# Fitting a nanobody to an HI0074 family subunit

A helical surface that mixes charged side chains with leucines and tyrosines poses a chemical problem: a binder must cover the nonpolar patches while compensating polar groups for the water they lose. The target here was an HI0074 family nucleotidyltransferase substrate-binding subunit from Bacillaceae, possibly a single domain of it, and the binder was a nanobody. All structures and binding outcomes below came from computation, and none was measured.

Target sequence: MNDIIRDAAIQRFEFTFEASWKAAKQYLFDIEGLDIGSPKGVIRSSREVGLLSDDETILALKMVDHRNLTVYTYNEELSIEIFQQLTNYLDLIGKWLKQIKERC

Starting nanobody: QVQLVESGGGLVQAGGSLRLSCAASGSITSDDTMGWYRQAPGKQRELVAAIITGGSTIYADSVKGRFTLSRDNAKNTVYLQMNSLKPEDTAVYYCNVGDDREYWGQGTQVTVSS

Predicted starting complex, target first:
């Protein structure tokens, strides 16, 4: 695997993740009246209000774990694992944001 | 607020063993990541081992096969069993819990002498 391509993809995921959970945070505040201060809290509340299914919630929580670990990643095995999941994570984010837009 | 209490550090000769404990107080959920990081003087803090959502365990390459991470969810505690310690394992070891990158324990010093 080309390490340069993998690292670039992970970096783009990190940016997309930040924008996405903050959009969900704003939705929960504006529409649902919930003031949630953490990514995992936003994901759990998204499940409760129906933005995510049970299976999507499990994947989203794992996504947060992977994103948090990228700050401290010099572990090749972890980087490969994250890269293998990126398509699934980006698809999940797309579905999550679509649910938010449909309710606004 | 979650408080983290690390223990088990100390001075040990190369080849020896130590077991670190990190007990979390306060409200945490079973889906929170728990793990250990370390920082040697003049170096950046690096991942040692972590348990993530779904139960997978990630180890730094430098400790794989020598360190074992375990978690007791009922006690909100992680343990790091460190075997076959080397002088390069000398560092302050920090526990981290949850998705809050700003909250860390106070650290516990591990010193491995030749």
């Amino acid at each position: 695997m080309n390490d340069i391509i993998r690292d670039a993809a992970i970096q783009r995921f990190e940016f997309t993740f930040e924008a996405s959970w903050k959009a969900a945070k704003q939705y929960l505040f504006d529409i649902e009246g919930l003031d949630i201060g953490s990514p995992k809290g936003v994901i759990r509340s998204s499940r409760e209000v129906g933005l995510l299914s049970d299976d999507e919630t499990i994947l989203a929580l794992k996504m947060v774990d992977h994103r948090n670990l990228t700050v401290y990643t010099y572990n090749e095995e972890l980087s490969i694992e994250i890269f293998q999941q990126l398509t699934n994570y980006l698809d999940l984010i797309g579905k999550w944001l679509k649910q938010i837009k449909e309710r606004c | 607020q979650v408080q983290l209490v690390e223990s088990g550090g100390g001075l040990v000769q190369a080849g020896g063993s130590l077991r670190l404990s990190c007990a979390a107080s306060g409200s945490i959920t079973s889906d929170d990541t728990m793990g250990w990081y370390r920082q040697a003087p003049g170096k950046q803090r690096e991942l040692v081992a972590a348990i993530i959502t779904g139960g997978s365990t990630i180890y730094a390459d430098s400790v794989k096969g020598r360190f074992t991470l375990s978690r007791d969810n009922a006690k909100n505690t992680v343990y790091l069993q460190m075997n076959s310690l080397k002088p390069e394992d000398t560092a302050v070891y920090y526990c981290n819990v949850g998705d809050d990158r700003e909250y860390w324990g106070q650290g516990t010093q591990v010193t491995v002498s030749s």

Residues are numbered sequentially along each chain, not by an antibody convention. At the start, the binder's CDR1 met target Lys40, Arg44 and Leu61, its CDR2 lay against Asp65 and Leu78, and its CDR3 reached Lys40, Glu18 and Asn68. Framework residues touched the target's Leu69 and the stretch from Tyr72 to Glu77. Each design was made from the current lead and compared with it. All substitutions were in the binder.

Design 1. Predicted binding after D32E in CDR1 and D99E in CDR3 remained comparable. Both substitutions lengthened an acidic side chain without altering its charge. Residue 32 still only grazed target Lys40 and Arg44, while residue 99 kept its packing against Lys40 and its hydrogen bond to that residue's backbone. The starting nanobody remained the lead.

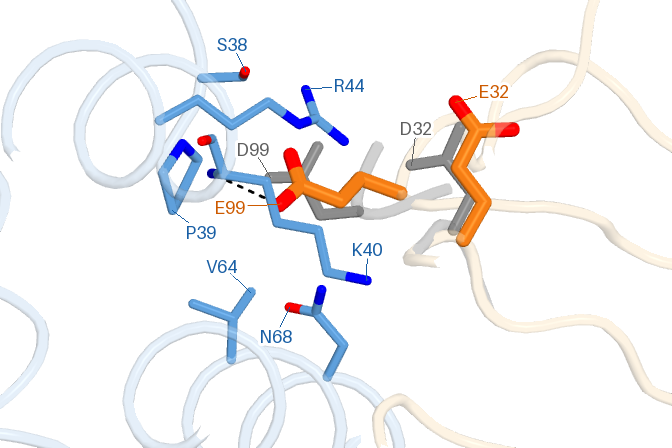
D32E and D99E near target Lys40, Arg44 and Asn68, with old side chains in gray, new ones in orange and target residues in blue. Throughout, dashed lines are the polar contacts of just the one model drawn; the description keeps to bonds found in a majority of the models.

Design 2. D32Q in CDR1 with R101K in CDR3 left predicted binding essentially unchanged. Binder Arg101 had formed a salt bridge with target Glu18 and rested on Asn68, whereas lysine found no lasting partner. Gln32 merely brushed Lys40. The salt bridge was apparently dispensable, or its loss was offset by new CDR2 packing on target Lys62 and His66. Neither substitution was kept.

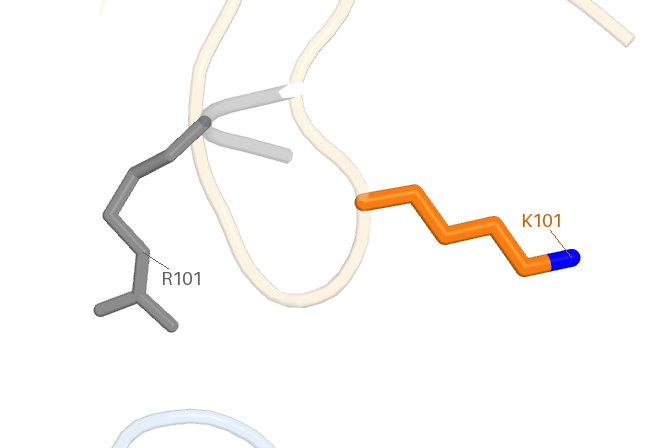
R101K, with the old binder superimposed on the new pose and no target residue near enough to draw.

Design 3. With G98N in CDR3, the predicted affinity class was unaltered. Glycine had made no persistent contact, and asparagine only skimmed target Lys40 and Asn68. Binder Asp99 gained a salt bridge with target Arg44 but lost its hydrogen bond to the Lys40 backbone, and Thr29 lost its bond to Arg44. The exchanges seemed to cancel, and the lead stood.

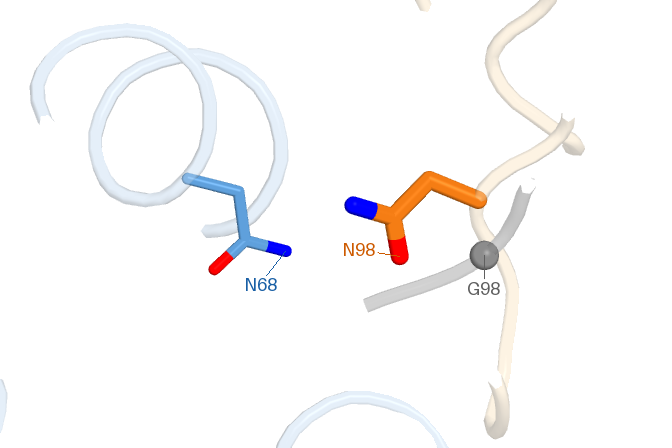
G98N beside target Asn68.

Design 4. When I58G was introduced in CDR2, the model showed looser binding. Isoleucine had packed against target Leu78, and without it no reliable pose emerged. Glycine removes the side chain and frees the backbone, so lost hydrophobic contact and added flexibility were both plausible causes. The substitution was dropped.

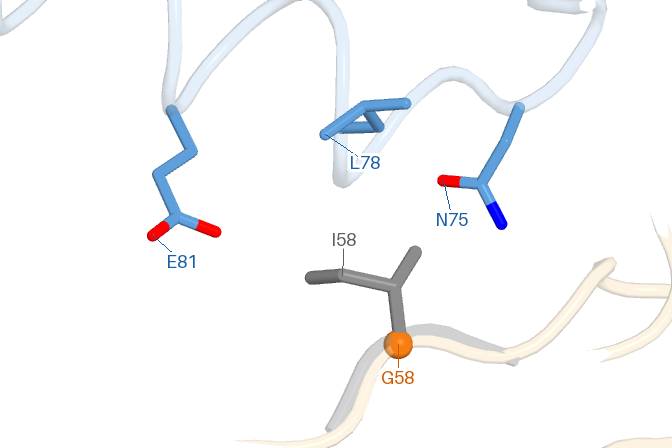
I58G, superimposed on the earlier pose, near target Asn75, Leu78 and Glu81.

Design 5. The modelled grip of the variant carrying T29F in CDR1 and S56T in CDR2 tightened greatly. Binder Thr29 had hydrogen-bonded to target Arg44, and phenylalanine packed against it instead. An aromatic ring suits arginine's flat, cationic end, which may have helped. Residue 56 went from no stable contact to a glancing one with target Lys62, and framework Asp61 engaged target Asn75. Neither substitution was tested alone, so the credit belonged to the pair, which entered the new lead.

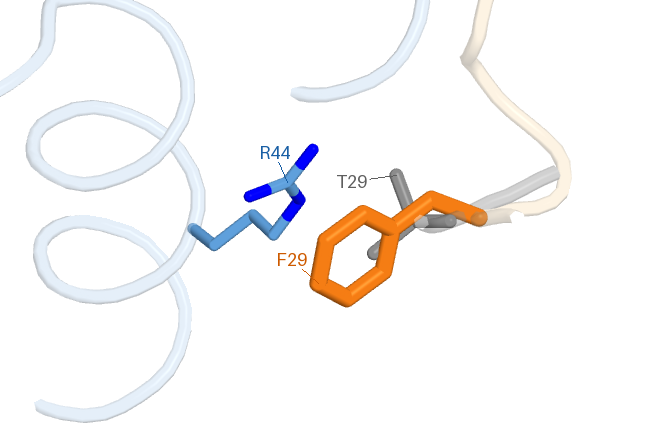
T29F beside target Arg44.

Design 6. The predicted effect of T53P in CDR2 was strongly unfavorable. Binder Thr53 had packed on target Leu61 and Lys62 and hydrogen-bonded to Asp65 through both backbone and side chain. Proline has neither an amide hydrogen nor a hydroxyl to offer a carboxylate, which probably explained why the model could not place this variant with confidence. Threonine was retained.

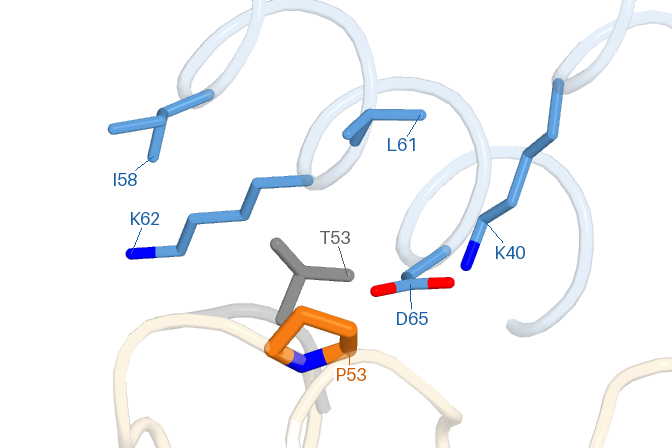
T53P, superimposed on the earlier pose, near target Leu61, Lys62 and Asp65.

Design 7. Computed binding after T33S in CDR1 and I58V in CDR2 improved. Each substitution removed one carbon. Valine preserved the packing on target Leu78, and serine, like the threonine in the current lead, made only marginal contact. Framework Leu47 gained packing on target Leu69, and an unfavorable approach between binder Asp61 and target Glu77 disappeared. The smaller residues may together have let the binder seat better. Both were carried forward.

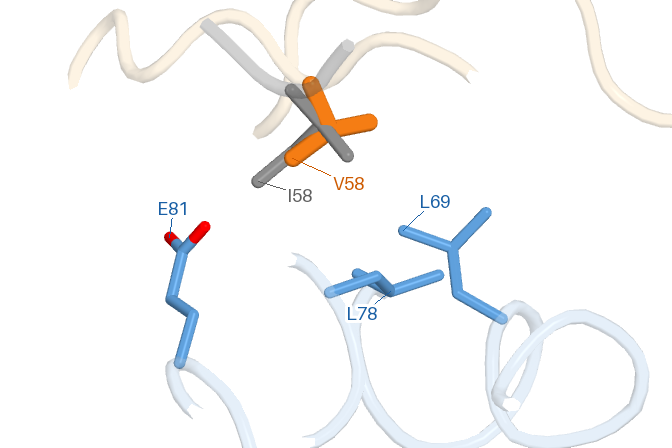
I58V near target Leu69, Leu78 and Glu81.

Design 8. D99H with R101E, both in CDR3, sharply weakened predicted binding. Binder Asp99 had packed on target Lys40 and hydrogen-bonded to its backbone and to Asn68; histidine lay against Asp65 and Leu69 instead. Residue 101 lost its faint contacts with Asn68 and Val71, and binder Asp61 again approached the like-charged Glu77. The displaced loop may have disturbed the wider interface, but the two substitutions could not be judged separately. Both were discarded.

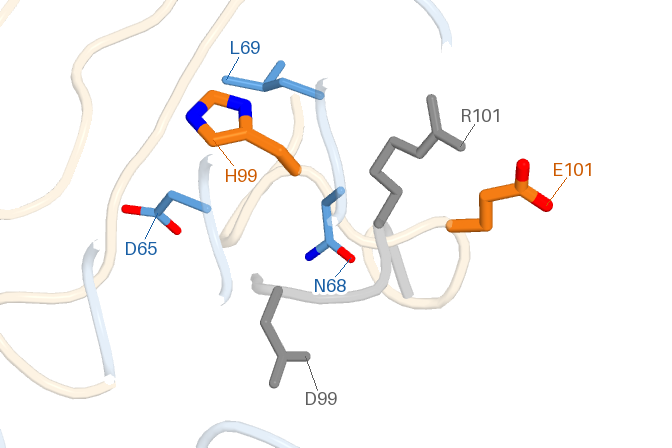
D99H and R101E near target Asp65, Asn68 and Leu69, with the old binder superimposed on the new pose.

Design 9. For D31N in CDR1, the predicted affinity class was compromised. Aspartate had formed a salt bridge with target Arg44 and packed on Leu61, while asparagine held neither contact. Because the two residues are nearly the same shape, the negative charge was probably what mattered. Binder Asp32 now paired with target Lys40 but also neared the acidic Asp65. The lead kept Asp31.

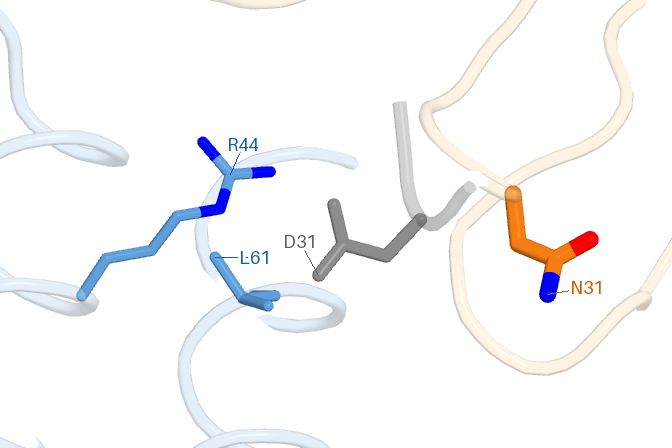
D31N near target Arg44 and Leu61.

Design 10. Introducing D32E in CDR1 and I52T in CDR2 gave much looser predicted binding. The nanobody adopted a different pose. Residue 32 traded its salt bridge with target Arg44 for contacts at Ser38, Lys40 and Gly41, and residue 52 left Lys62, Asp65 and His66 for Tyr72. D32E had been tolerated in design 1, which cast suspicion on the smaller, more polar Thr52, although the background had since changed. The pair was rejected.

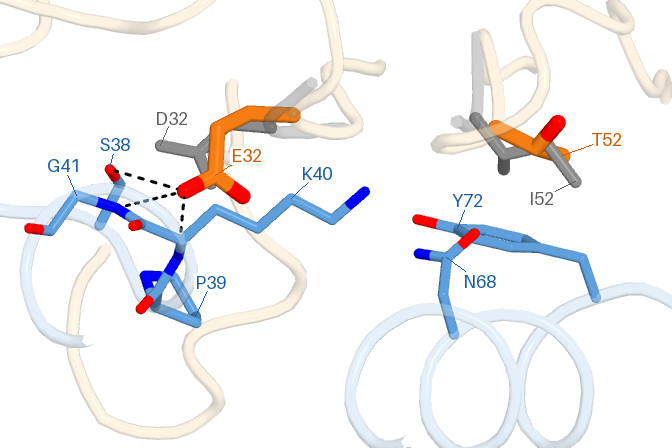
D32E and I52T near target Ser38, Lys40, Gly41 and Tyr72, with the old binder superimposed on the new pose.

Design 11. The predicted grip of the D31R variant loosened. This CDR1 substitution replaced the acid facing target Arg44 with another positive charge. The salt bridge and the packing on Leu61 vanished, and arginine found no stable alternative. As with asparagine, the result suggested that this position needed an anion, and the lead was unchanged.

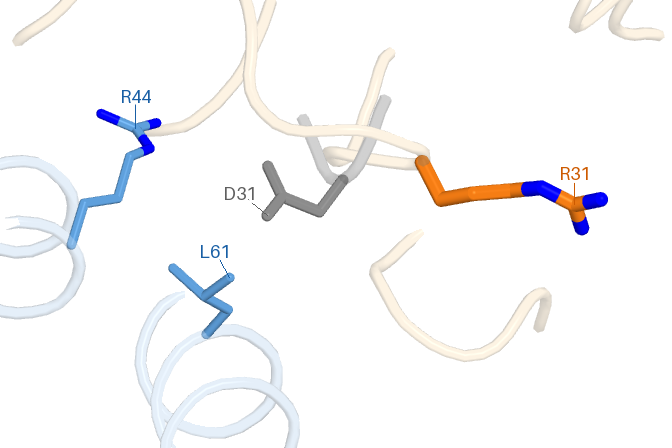
D31R near target Arg44 and Leu61.

Design 12. In the model, I52S in CDR2 was highly unfavorable for binding. Isoleucine had lain across target Lys62, Asp65 and His66, and the serine variant yielded no dependable pose. Even polar residues present carbon surfaces for packing, and serine was probably too small and polar to cover them. Ile52 stayed.

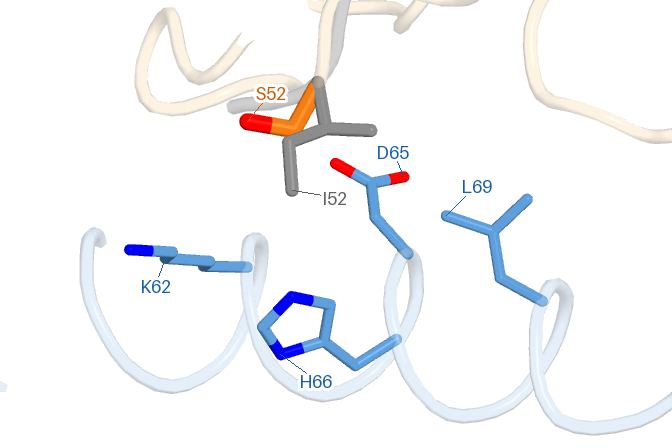
I52S, superimposed on the earlier pose, near target Lys62, Asp65, His66 and Leu69.

Design 13. Predicted binding after T53L in CDR2 deteriorated severely. Leucine preserved the packing on target Leu61 and Lys62 and the backbone hydrogen bond to Asp65, but could not supply the side-chain bond. This pointed to the threonine hydroxyl, since a carboxylate is costly to cover without a donor. Added bulk may also have contributed, as binder Ile52 lost contact with Lys62. The substitution was not adopted.

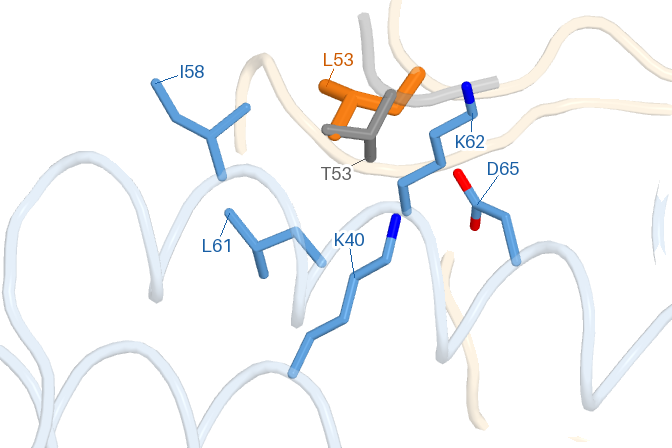
T53L near target Leu61, Lys62 and Asp65.

Design 14. D31L in CDR1 with I52T in CDR2 greatly weakened modelled binding. No convincing pose was found, so new contacts could not be read. Leucine removed the charge that had paired with target Arg44, and threonine reduced the nonpolar surface offered to Lys62, Asp65 and His66. Either could have been responsible, and neither was kept.

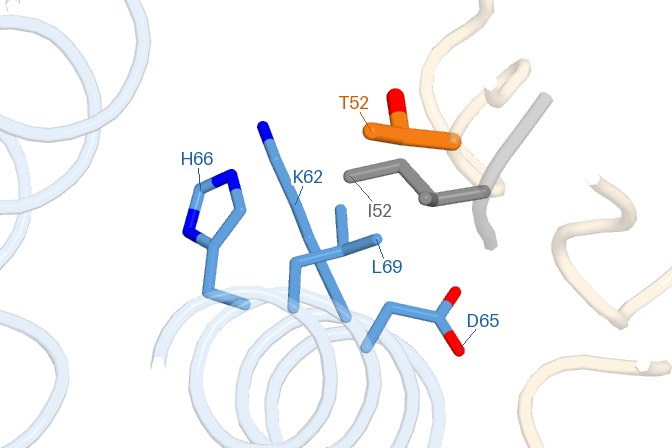
I52T near target Lys62, Asp65, His66 and Leu69.

Design 15. With F29T in CDR1 and V58Y in CDR2, predicted affinity was badly compromised. Residue 29 lost its packing on target Arg44. Tyr58 kept the Leu78 contact, added packing on His66, Leu69 and Glu81, and hydrogen-bonded to His66 and Glu81, yet binder Asp61 lost its hold on Asn75 and Glu76. The extra contacts evidently did not repay the losses, though the cost could not be assigned to one substitution. The current lead stood.

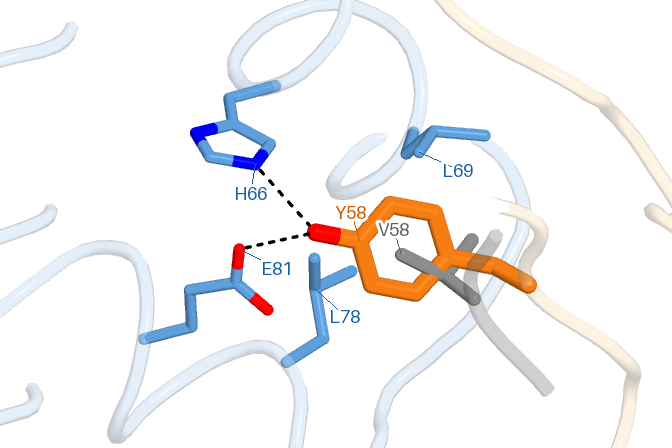
V58Y among target His66, Leu69, Leu78 and Glu81.

Design 16. When D32G in CDR1 and T53I in CDR2 were introduced, computed binding became far looser. Glycine gave up the salt bridge with target Arg44. Isoleucine is branched like threonine and kept its packing and backbone bond, but lacked the hydroxyl for target Asp65. This agreed with the leucine result, although the lost salt bridge may have shared the blame. Both were set aside.

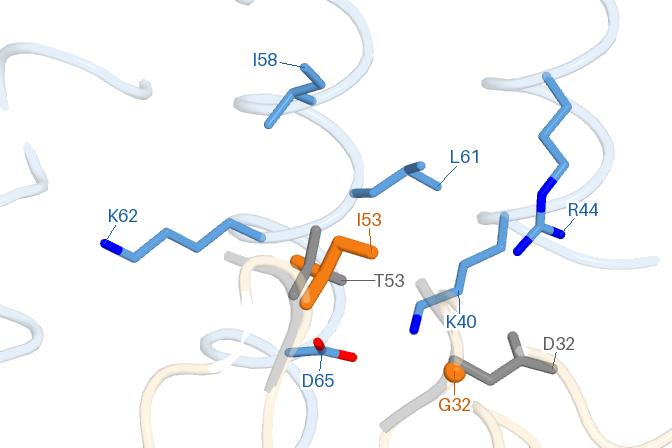
D32G and T53I near target Lys40, Arg44, Leu61, Lys62 and Asp65.

Design 17. The predicted grip of the D99G variant tightened. In CDR3, aspartate had packed on target Lys40 and hydrogen-bonded to its backbone and to Asn68, whereas glycine hardly reached Lys40. These local losses did not explain the gain. Glycine may have let the loop settle differently, since binder Gly98 now hydrogen-bonded to Lys40 through its backbone and Glu102 bonded to Asn68. This design became the lead.

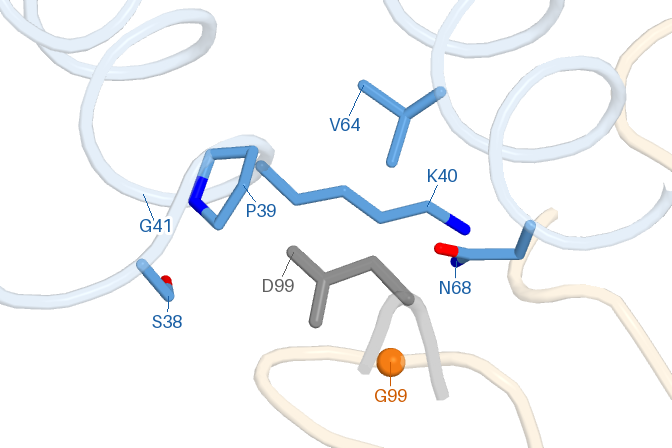
D99G near target Ser38, Lys40 and Asn68.

The best design overall was this last lead, carrying T29F, T33S, S56T, I58V and D99G. It was predicted to bind far better than the starting nanobody, with a confidently modelled interface.

Final nanobody: QVQLVESGGGLVQAGGSLRLSCAASGSIFSDDSMGWYRQAPGKQRELVAAIITGGTTVYADSVKGRFTLSRDNAKNTVYLQMNSLKPEDTAVYYCNVGGDREYWGQGTQVTVSS

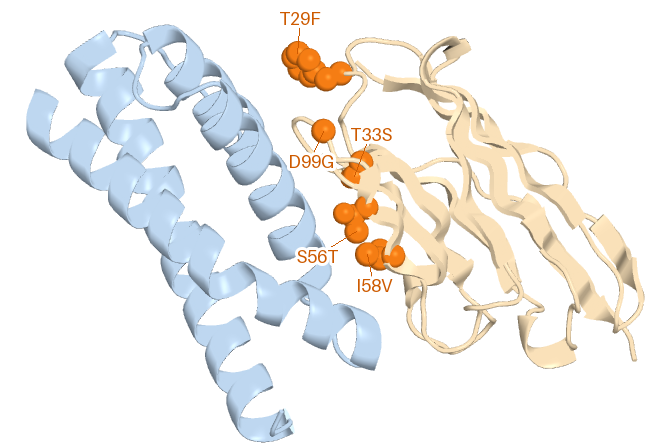
The final complex, with the target in pale blue, the binder in pale orange and side chains that differ from the start as orange spheres.

Against this target, the predictions favored a CDR2 with nonpolar bulk at binder position 52, as isoleucine across target Lys62, Asp65 and His66, and a small hydroxyl-bearing residue at 53, as threonine bonded to Asp65. In CDR1 they favored aspartate at 31 for target Arg44. The best design also placed Phe29 against Arg44 and Asp32 against Lys40 and Arg44, though neither was tested in isolation. A modest hydrophobic residue at 58 suited target Leu78, and glycine was preferred to aspartate at 99. Framework Tyr37 and Leu47 covered target Tyr72 and Leu69, while binder Asp61 and Lys64 met Asn75 through Glu77, but these positions were never varied.

The predictions disfavored neutralizing or reversing the charge at 31, putting a small polar residue at 52, replacing the hydroxyl at 53 with hydrocarbon or proline, and removing the side chain at 58. Histidine at 99 and tyrosine at 58 also fared poorly, each alongside a second substitution.